The surface that this nanobody covers on its target, the bacterial UPF0102 protein ENN18_05440, spans several strands, nearby loops and parts of helices, and mixes hydrophobic and charged side chains. All structures and binding effects here are computed predictions, with no experimental measurement behind them.

Target sequence: MDKILAGKKGEDLAIKFLKKAGYIILARNYRDSMGEVDIIAEEDGALVFIEVKSRGSLRYGDPKEAITAHKKRQLSRTALAFINKNGLFSQRARFDVVTIQFVGGQPQFELIKNAFDVSY

Starting nanobody: QVQLQESGGGLVQPGGSLRLSCAASGSIFNLSIMGWYRQDPGKGRELVALIFRGSLANYAGSVKGRFTISRDNAKNTVYLEMSSLKPEDTAVYYCNAGVYADDYDPQDFWGQGTQVTVSS

Backbone model:
Amino acid sequence: MDKILAGKKGEDLAIKFLKKAGYIILARNYRDSMGEVDIIAEEDGALVFIEVKSRGSLRYGDPKEAITAHKKRQLSRTALAFINKNGLFSQRARFDVVTIQFVGGQPQFELIKNAFDVSY
Amino acid sequence: QVQLQESGGGLVQPGGSLRLSCAASGSIFNLSIMGWYRQDPGKGRELVALIFRGSLANYAGSVKGRFTISRDNAKNTVYLEMSSLKPEDTAVYYCNAGVYADDYDPQDFWGQGTQVTVSS
């Protein structure tokens, strides 16, 4: 219960943050048979697949290492499935990560564009 | 439930132009992706063009430069401006709209189709 509520609260706040940063949200909590993606959006002419992470889930404290190799493969498979379903193979696509940490009860965000390369 | 109604099809000579319209109505009113597919008898549906809520668009290679997709989000209507029409553009054109919920089960909706015939 608390874990699910914290995740949805974090995603709601991340969506507000992303909208202010010029992202147009297409989907949240997207799922198919290949996996799930927290947020799908458009930004600067690209299709963007976005993971929301709490700061406490970062391995070794490096923002560039926010996503494990296993998760990168799952996200890539899910993004490919979305692209294939919609015929978007010529469309620029990327993966972004939004991290969230509460400091003094206030959310602090970091947006990492192109957090990792799409890998098929 | 979302209902899609196409209009604007017809018979046109090679080199001519047509404008297709597709209006969405019903109980679900947040369409992330709208677009057009076409189908010859006995064949599968082929993507023609898609447009995202933020106006990012994608086109099949065979129509790029000749067709333009646009949408009016206030009217939940998507348009396909077709110019320099060729006999191979002859098909039934189907409107498609995608709604991506917060859950696994994304929904696609299809119109009934409108015939476009290009012949001398």
């Amino acid at each position: 219960m608390d874990k699910i509520l914290a995740g949805k609260k974090g995603e709601d706040l991340a969506i507000k943050f992303l909208k202010k940063a010029g992202y147009i949200i297409l989907a949240r909590n997207y799922r198919d048979s290949m996996g799930e993606v927290d947020i799908i959006a458009e930004e600067d002419g690209a299709l963007v697949f976005i993971e929301v992470k709490s700061r406490g889930s970062l391995r070794y404290g490096d923002p560039k290492e926010a996503i494990t190799a296993h998760k990168k493969r799952q996200l890539s498979r899910t993004a490919l499935a979305f692209i294939n379903k919609n015929g978007l193979f010529s469309q620029r696509a990327r993966f972004d990560v939004v991290t969230i940490q509460f400091v003094g009860g206030q959310p602090q965000f970091e947006l990492i564009k192109n957090a990792f390369d799409v890998s098929y | 439930q979302v209902q899609l109604q196409e209009s604007g099809g017809g018979l046109v000579q090679p080199g001519g132009s047509l404008r297709l319209s597709c209006a969405a109505s019903g109980s679900i009113f947040n369409l992330s992706i709208m677009g057009w597919y076409r189908q010859d008898p006995g064949k599968g549906r082929e993507l023609v063009a898609l447009i995202f809520r933020g106006s990012l668009a994608n086109y099949a290679g065979s129509v790029k430069g000749r067709f333009t997709i646009s949408r009016d989000n206030a009217k939940n209507t998507v348009y396909l401006e077709m110019s320099s029409l060729k006999p191979e553009d002859t098909a039934v054109y189907y409107c498609n709209a995608g709604v991506y919920a917060d859950d696994y089960d994304p929904q696609d909706f299809w119109g009934q189709g409108t015939q476009v015939t290009v012949s001398s």

Residues are numbered sequentially along each chain, not by an antibody scheme. The starting nanobody, our first working design, cannot be placed reliably on the target.

## Step 1: Asp103 and Tyr104

Here Asp103Ile and Tyr104Asn together lower predicted binding. These CDR3 mutations remove a charge and an aromatic ring, but neither version docks convincingly, so no contact explains the loss.

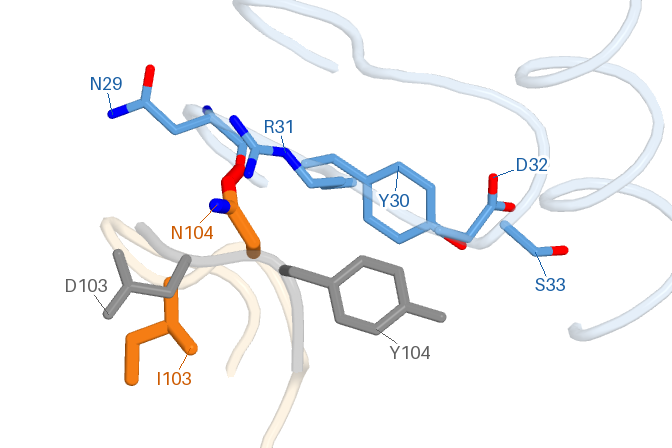
Tyr104Asn and Asp103Ile near target Asn29 to Ser33, with old side chains gray, new ones orange and target residues blue. In every panel, a dashed line is a polar contact in that particular model; some don't hold up in repeat predictions, and the text doesn't count them.

## Step 2: Ser32 and Arg53

The Ser32Ala and Arg53Leu variant's predicted affinity sinks below the working design's. Both CDR1 and CDR2 lose a side chain capable of hydrogen bonding, but placement remains uncertain and the cause unknown.

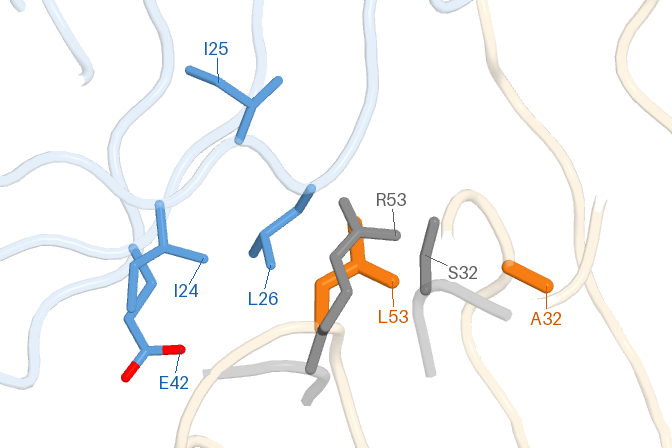
Arg53Leu and Ser32Ala with target Ile24, Ile25, Leu26 and Glu42.

## Step 3: Tyr104

Tyr104Ile is predicted to improve binding, and it joins the working design. The nanobody now settles into a credible position, although Ile104 makes no consistent target contact. The benefit may be indirect, perhaps through the shape of CDR3.

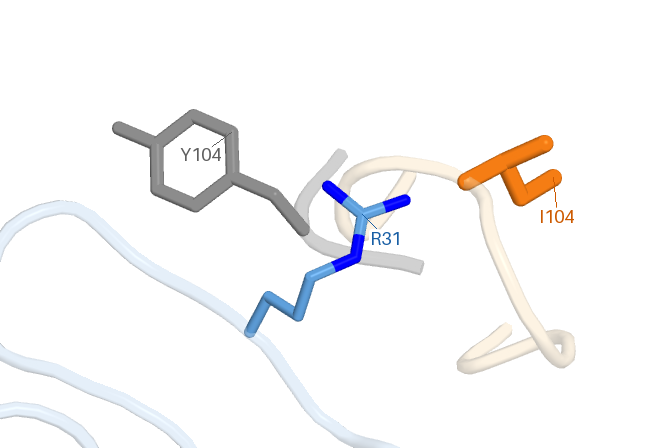
Tyr104Ile near target Arg31, with the old binder laid onto the new pose.

## Step 4: Ser55 and Asn58

The predicted effect of Ser55Arg with Asn58Arg on affinity is strongly detrimental. In CDR2, Ser55 grazes target Glu42, while Asn58 rests against target Leu88 and hydrogen-bonds to Gln91. With two long, charged replacements, the docking becomes unreliable. Either could be responsible.

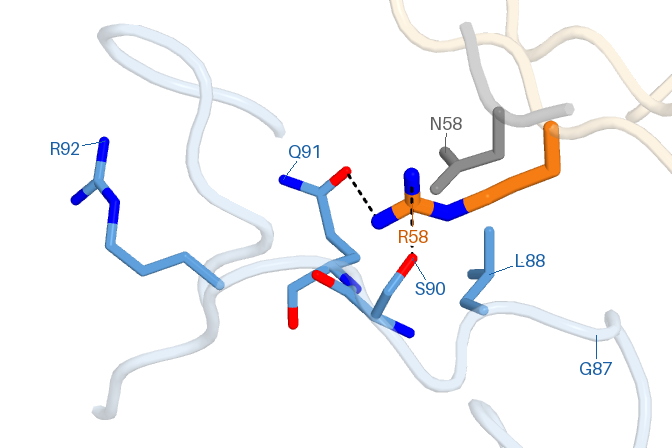
Asn58Arg with target Gly87, Leu88, Ser90, Gln91 and Arg92.

## Step 5: Leu56

Once Leu56Ser is made, the modelled interaction is severely undermined. CDR2's Leu56 lies against target Glu42, Gly45, Ala46 and Gln91, and its backbone hydrogen-bonds to Glu42. The variant has no dependable placement, suggesting that small, polar serine cannot replace leucine's packing.

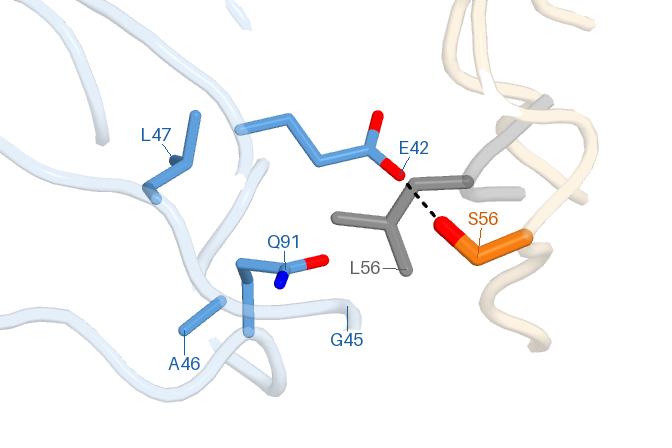
Leu56Ser with target Glu42, Gly45, Ala46, Leu47 and Gln91.

## Step 6: Asp108

Here Asp108Thr lowers predicted binding. Asp108 in CDR3 only brushes target Lys85, yet threonine leaves the docking uncertain. A loose attraction between opposite charges may be lost.

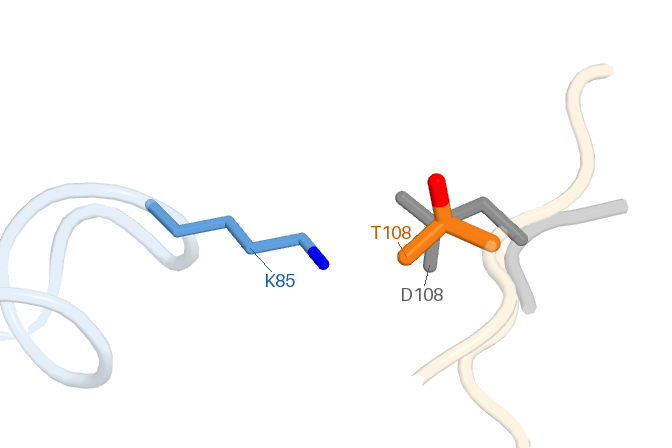
Asp108Thr beside target Lys85.

## Step 7: Leu50 and Asp102

The computed affinity of the variant with Leu50Met and Asp102Ala falls below the working design's. Leu50 in CDR2 leans on target Asn86, and Asp102 in CDR3 lies along target Arg28 and hydrogen-bonds to Asn29. The variant cannot be placed with confidence. Alanine lacks that bonding ability, but methionine may share the blame.

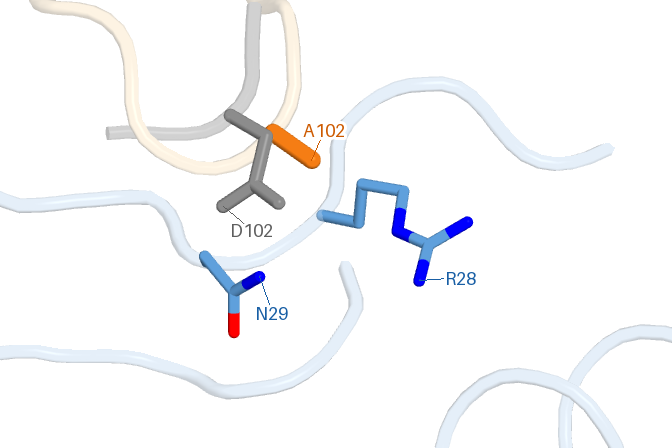
Asp102Ala with target Arg28 and Asn29.

## Step 8: Ile104 and Asp108

Ile104Trp with Asp108Gly is predicted to impair binding greatly. Ile104 has no lasting contact to lose, Asp108 has only its light touch on target Lys85, and the variant no longer docks clearly. A bulky ring or a more flexible backbone could unsettle CDR3, but their effects cannot be separated.

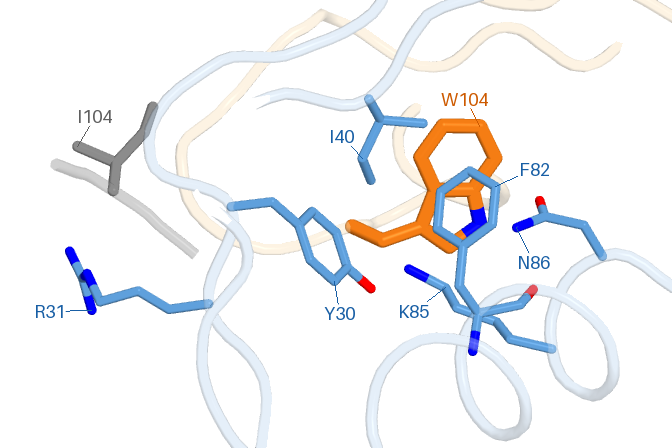
Ile104Trp with target Tyr30, Arg31, Ile40, Phe82, Lys85 and Asn86, the variant laid onto the earlier design's pose.

## Step 9: Phe52

The expected effect of Phe52His on affinity is sharply negative. Phe52 in CDR2 nestles among target Leu26, Glu42, Leu47 and Leu88. Histidine keeps a ring, but the binder loses its defined position, plausibly because polar nitrogens suit this leucine-rich patch poorly.

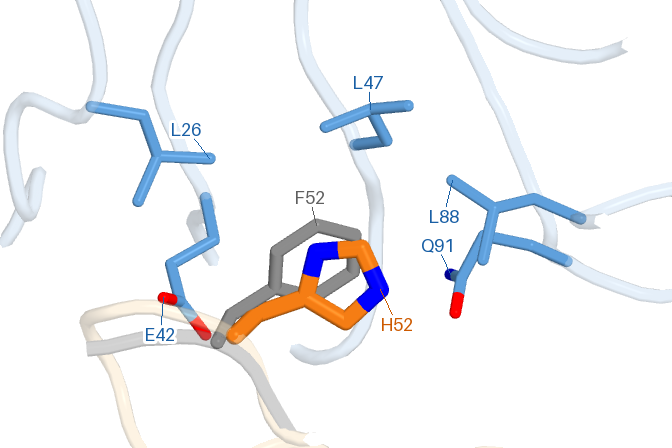
Phe52His with target Leu26, Glu42, Leu47, Leu88 and Gln91, the variant laid onto the earlier design's pose.

## Step 10: Asp102

Once Asp102Ile is made, the predicted interaction is much weaker. No trustworthy placement remains, and this time the loss traces to position 102 alone. Isoleucine, like alanine, can neither hydrogen-bond to target Asn29 through its side chain nor complement the charge of target Arg28, which likely matters.

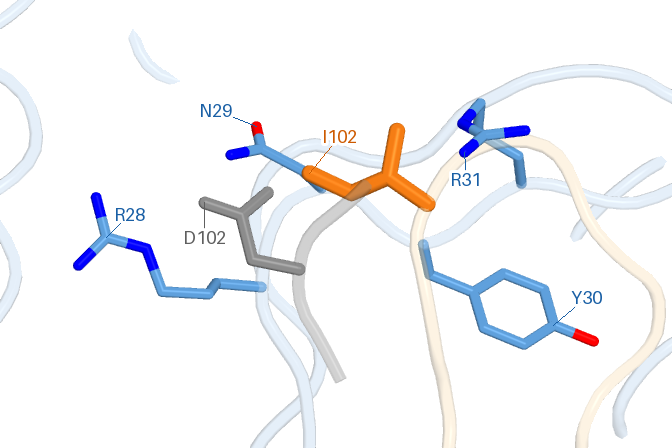
Asp102Ile with target Arg28, Asn29, Tyr30 and Arg31, the variant laid onto the earlier design's pose.

## Step 11: Arg53

Here Arg53His greatly lowers predicted binding. Arg53 lies against target Ile24 and hydrogen-bonds to the backbone of Ile25, whereas the histidine variant finds no clear position. Arginine's long chain and hydrogen-bonding tip may serve both contacts in a way that histidine, or the earlier leucine, cannot.

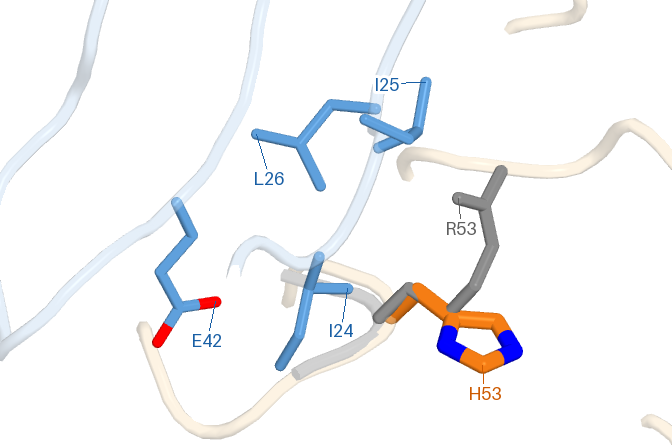
Arg53His with target Ile24, Ile25, Leu26 and Glu42.

## Step 12: Asn58

The Asn58Gln variant's modelled affinity sinks far below the working design's. Glutamine keeps the amide and adds just one methylene, yet the placement that gave contacts with target Leu88 and Gln91 becomes doubtful. Together with the arginine result, this suggests that the site needs a short side chain.

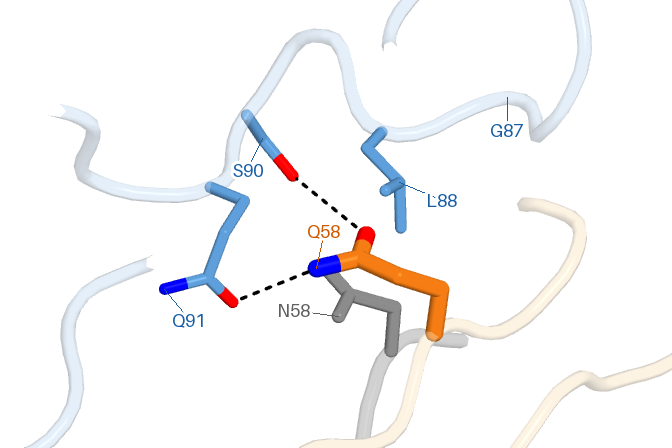
Asn58Gln with target Gly87, Leu88, Ser90 and Gln91.

## Step 13: Phe52 and Asp103

Phe52Leu with Asp103Gly is predicted to improve binding, and both are carried forward. Leu52 keeps the contacts with target Leu26 and Glu42 but drops Leu47 and Leu88. Position 103 trades a faint touch on target Asn29 for one on Arg31.

Elsewhere, binder Ile33 meets target Phe82, and binder Ala57 gains a backbone hydrogen bond to target Gln91. Binder Asn58 shifts its hydrogen bond from Gln91 to the backbone of target Gly87. A smaller but still hydrophobic residue may let CDR2 settle differently, though neither mutation can be credited alone.

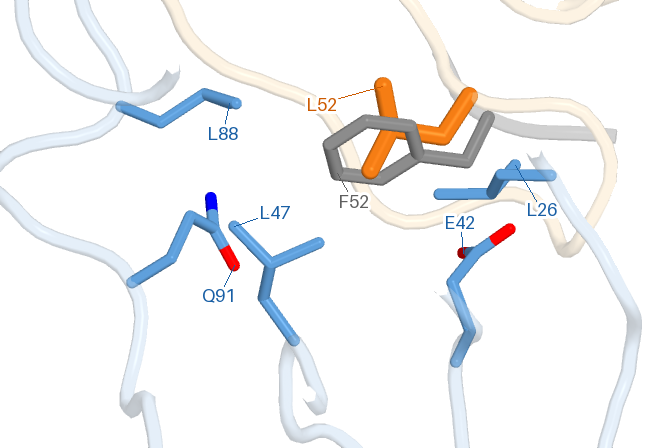
Phe52Leu with target Leu26, Glu42, Leu47, Leu88 and Gln91.

## Step 14: Gln107

The predicted effect of Gln107Asp on affinity is detrimental. Neither residue holds a target contact from this CDR3 position, and binder Leu52 even gains one with target Leu88. The contacts do not explain the loss.

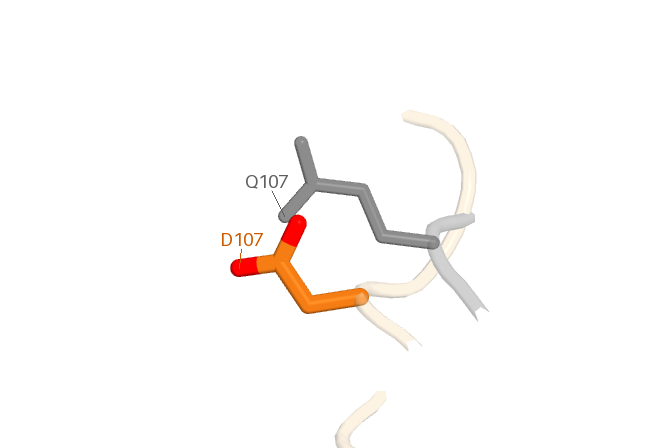
Gln107Asp, with no target residue close enough to draw.

## Step 15: Leu56

Once Leu56Arg is made, the computed interaction is badly undermined. Arg56 rests on target Gln91, giving up leucine's packing with Glu42, Gly45 and Ala46 and its backbone bond to Glu42. The hydrogen bonds from binder Ala57 to target Gln91 and from binder Asn58 to target Gly87 also vanish, although binder Leu52 gains target Leu88. As with serine, hydrophobic fit seems to be missing, and a positive charge near Glu42 does not compensate.

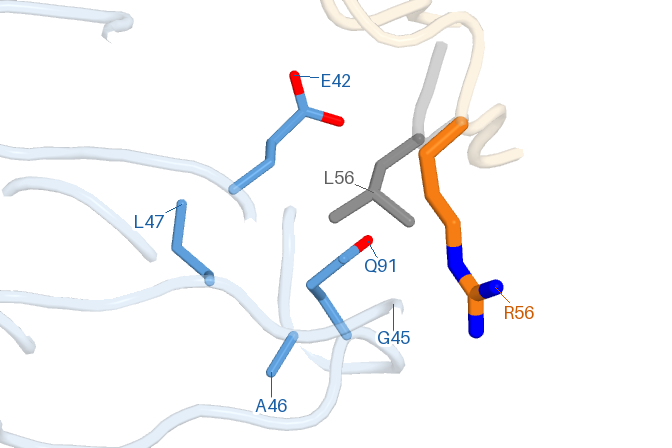
Leu56Arg with target Glu42, Gly45, Ala46, Leu47 and Gln91.

## Step 16: Gly98

Here Gly98Ile raises predicted binding, and it is kept. Neither residue touches the target consistently. Binder Leu56 gains contact with target Leu47, while binder Ile33 leaves target Phe82 and binder Asn58 loses a hydrogen bond to target Ser90. Isoleucine may stiffen the base of CDR3, but the contacts offer no clear explanation.

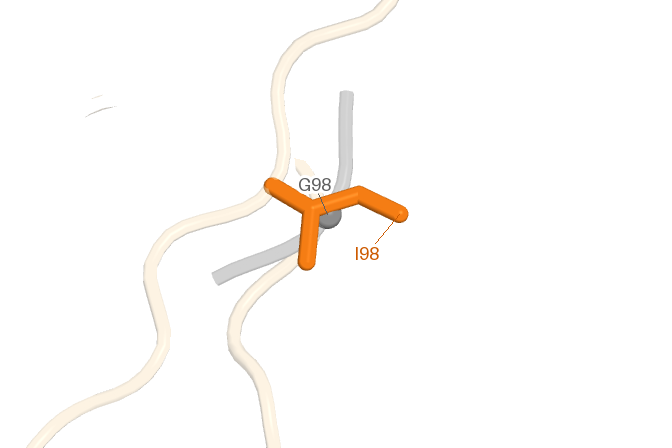
Gly98Ile, with no target residue close enough to draw.

## What the target wants

The best design carries Phe52Leu, Gly98Ile, Asp103Gly and Tyr104Ile. It is predicted to bind far better than the start, with moderate confidence in its interface.

Final nanobody: QVQLQESGGGLVQPGGSLRLSCAASGSIFNLSIMGWYRQDPGKGRELVALILRGSLANYAGSVKGRFTISRDNAKNTVYLEMSSLKPEDTAVYYCNAIVYADGIDPQDFWGQGTQVTVSS

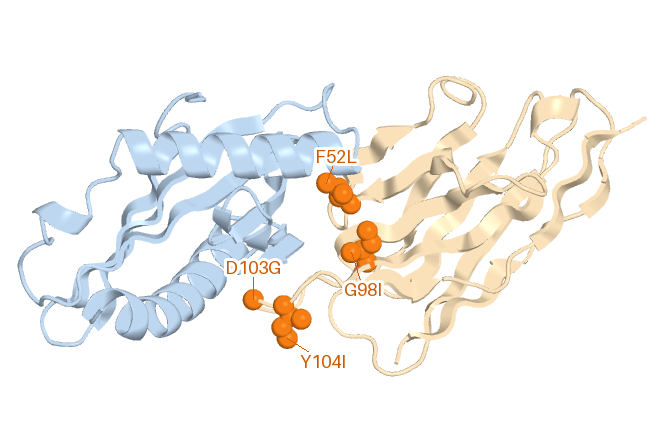
The final complex, with the target pale blue, the binder pale orange and side chains that differ from the start as orange spheres.

The predictions favor an interface built mainly on CDR2. Binder positions 52 and 56 call for hydrophobic side chains, with leucines covering target Leu26, Leu47, Leu88 and their neighbors. The binder's backbone from 53 to 56 hydrogen-bonds to target Glu42, and at 57 to Gln91. Position 53 favors arginine's reach toward target Ile24 and Ile25, and position 58 a short amide that bonds to the backbone of target Asn86 and Gly87.

In CDR3, the models favor an acid at 102, where aspartate forms salt bridges with target Lys8 and Arg28 and a hydrogen bond to Asn29, despite the like charge of nearby Glu11. Binder Tyr100, never varied, lies against target Ala27, Tyr30 and Phe82. Binder Ser32 and Leu50 add contacts with target Leu26 and Asn86, respectively. Isoleucine is favored at binder positions 98 and 104, apparently for indirect reasons.

The predictions argue against polar replacements at binder positions 52 and 56, longer side chains at 58, histidine at 53, aspartate at 107, and removing the acid at 102 or 108.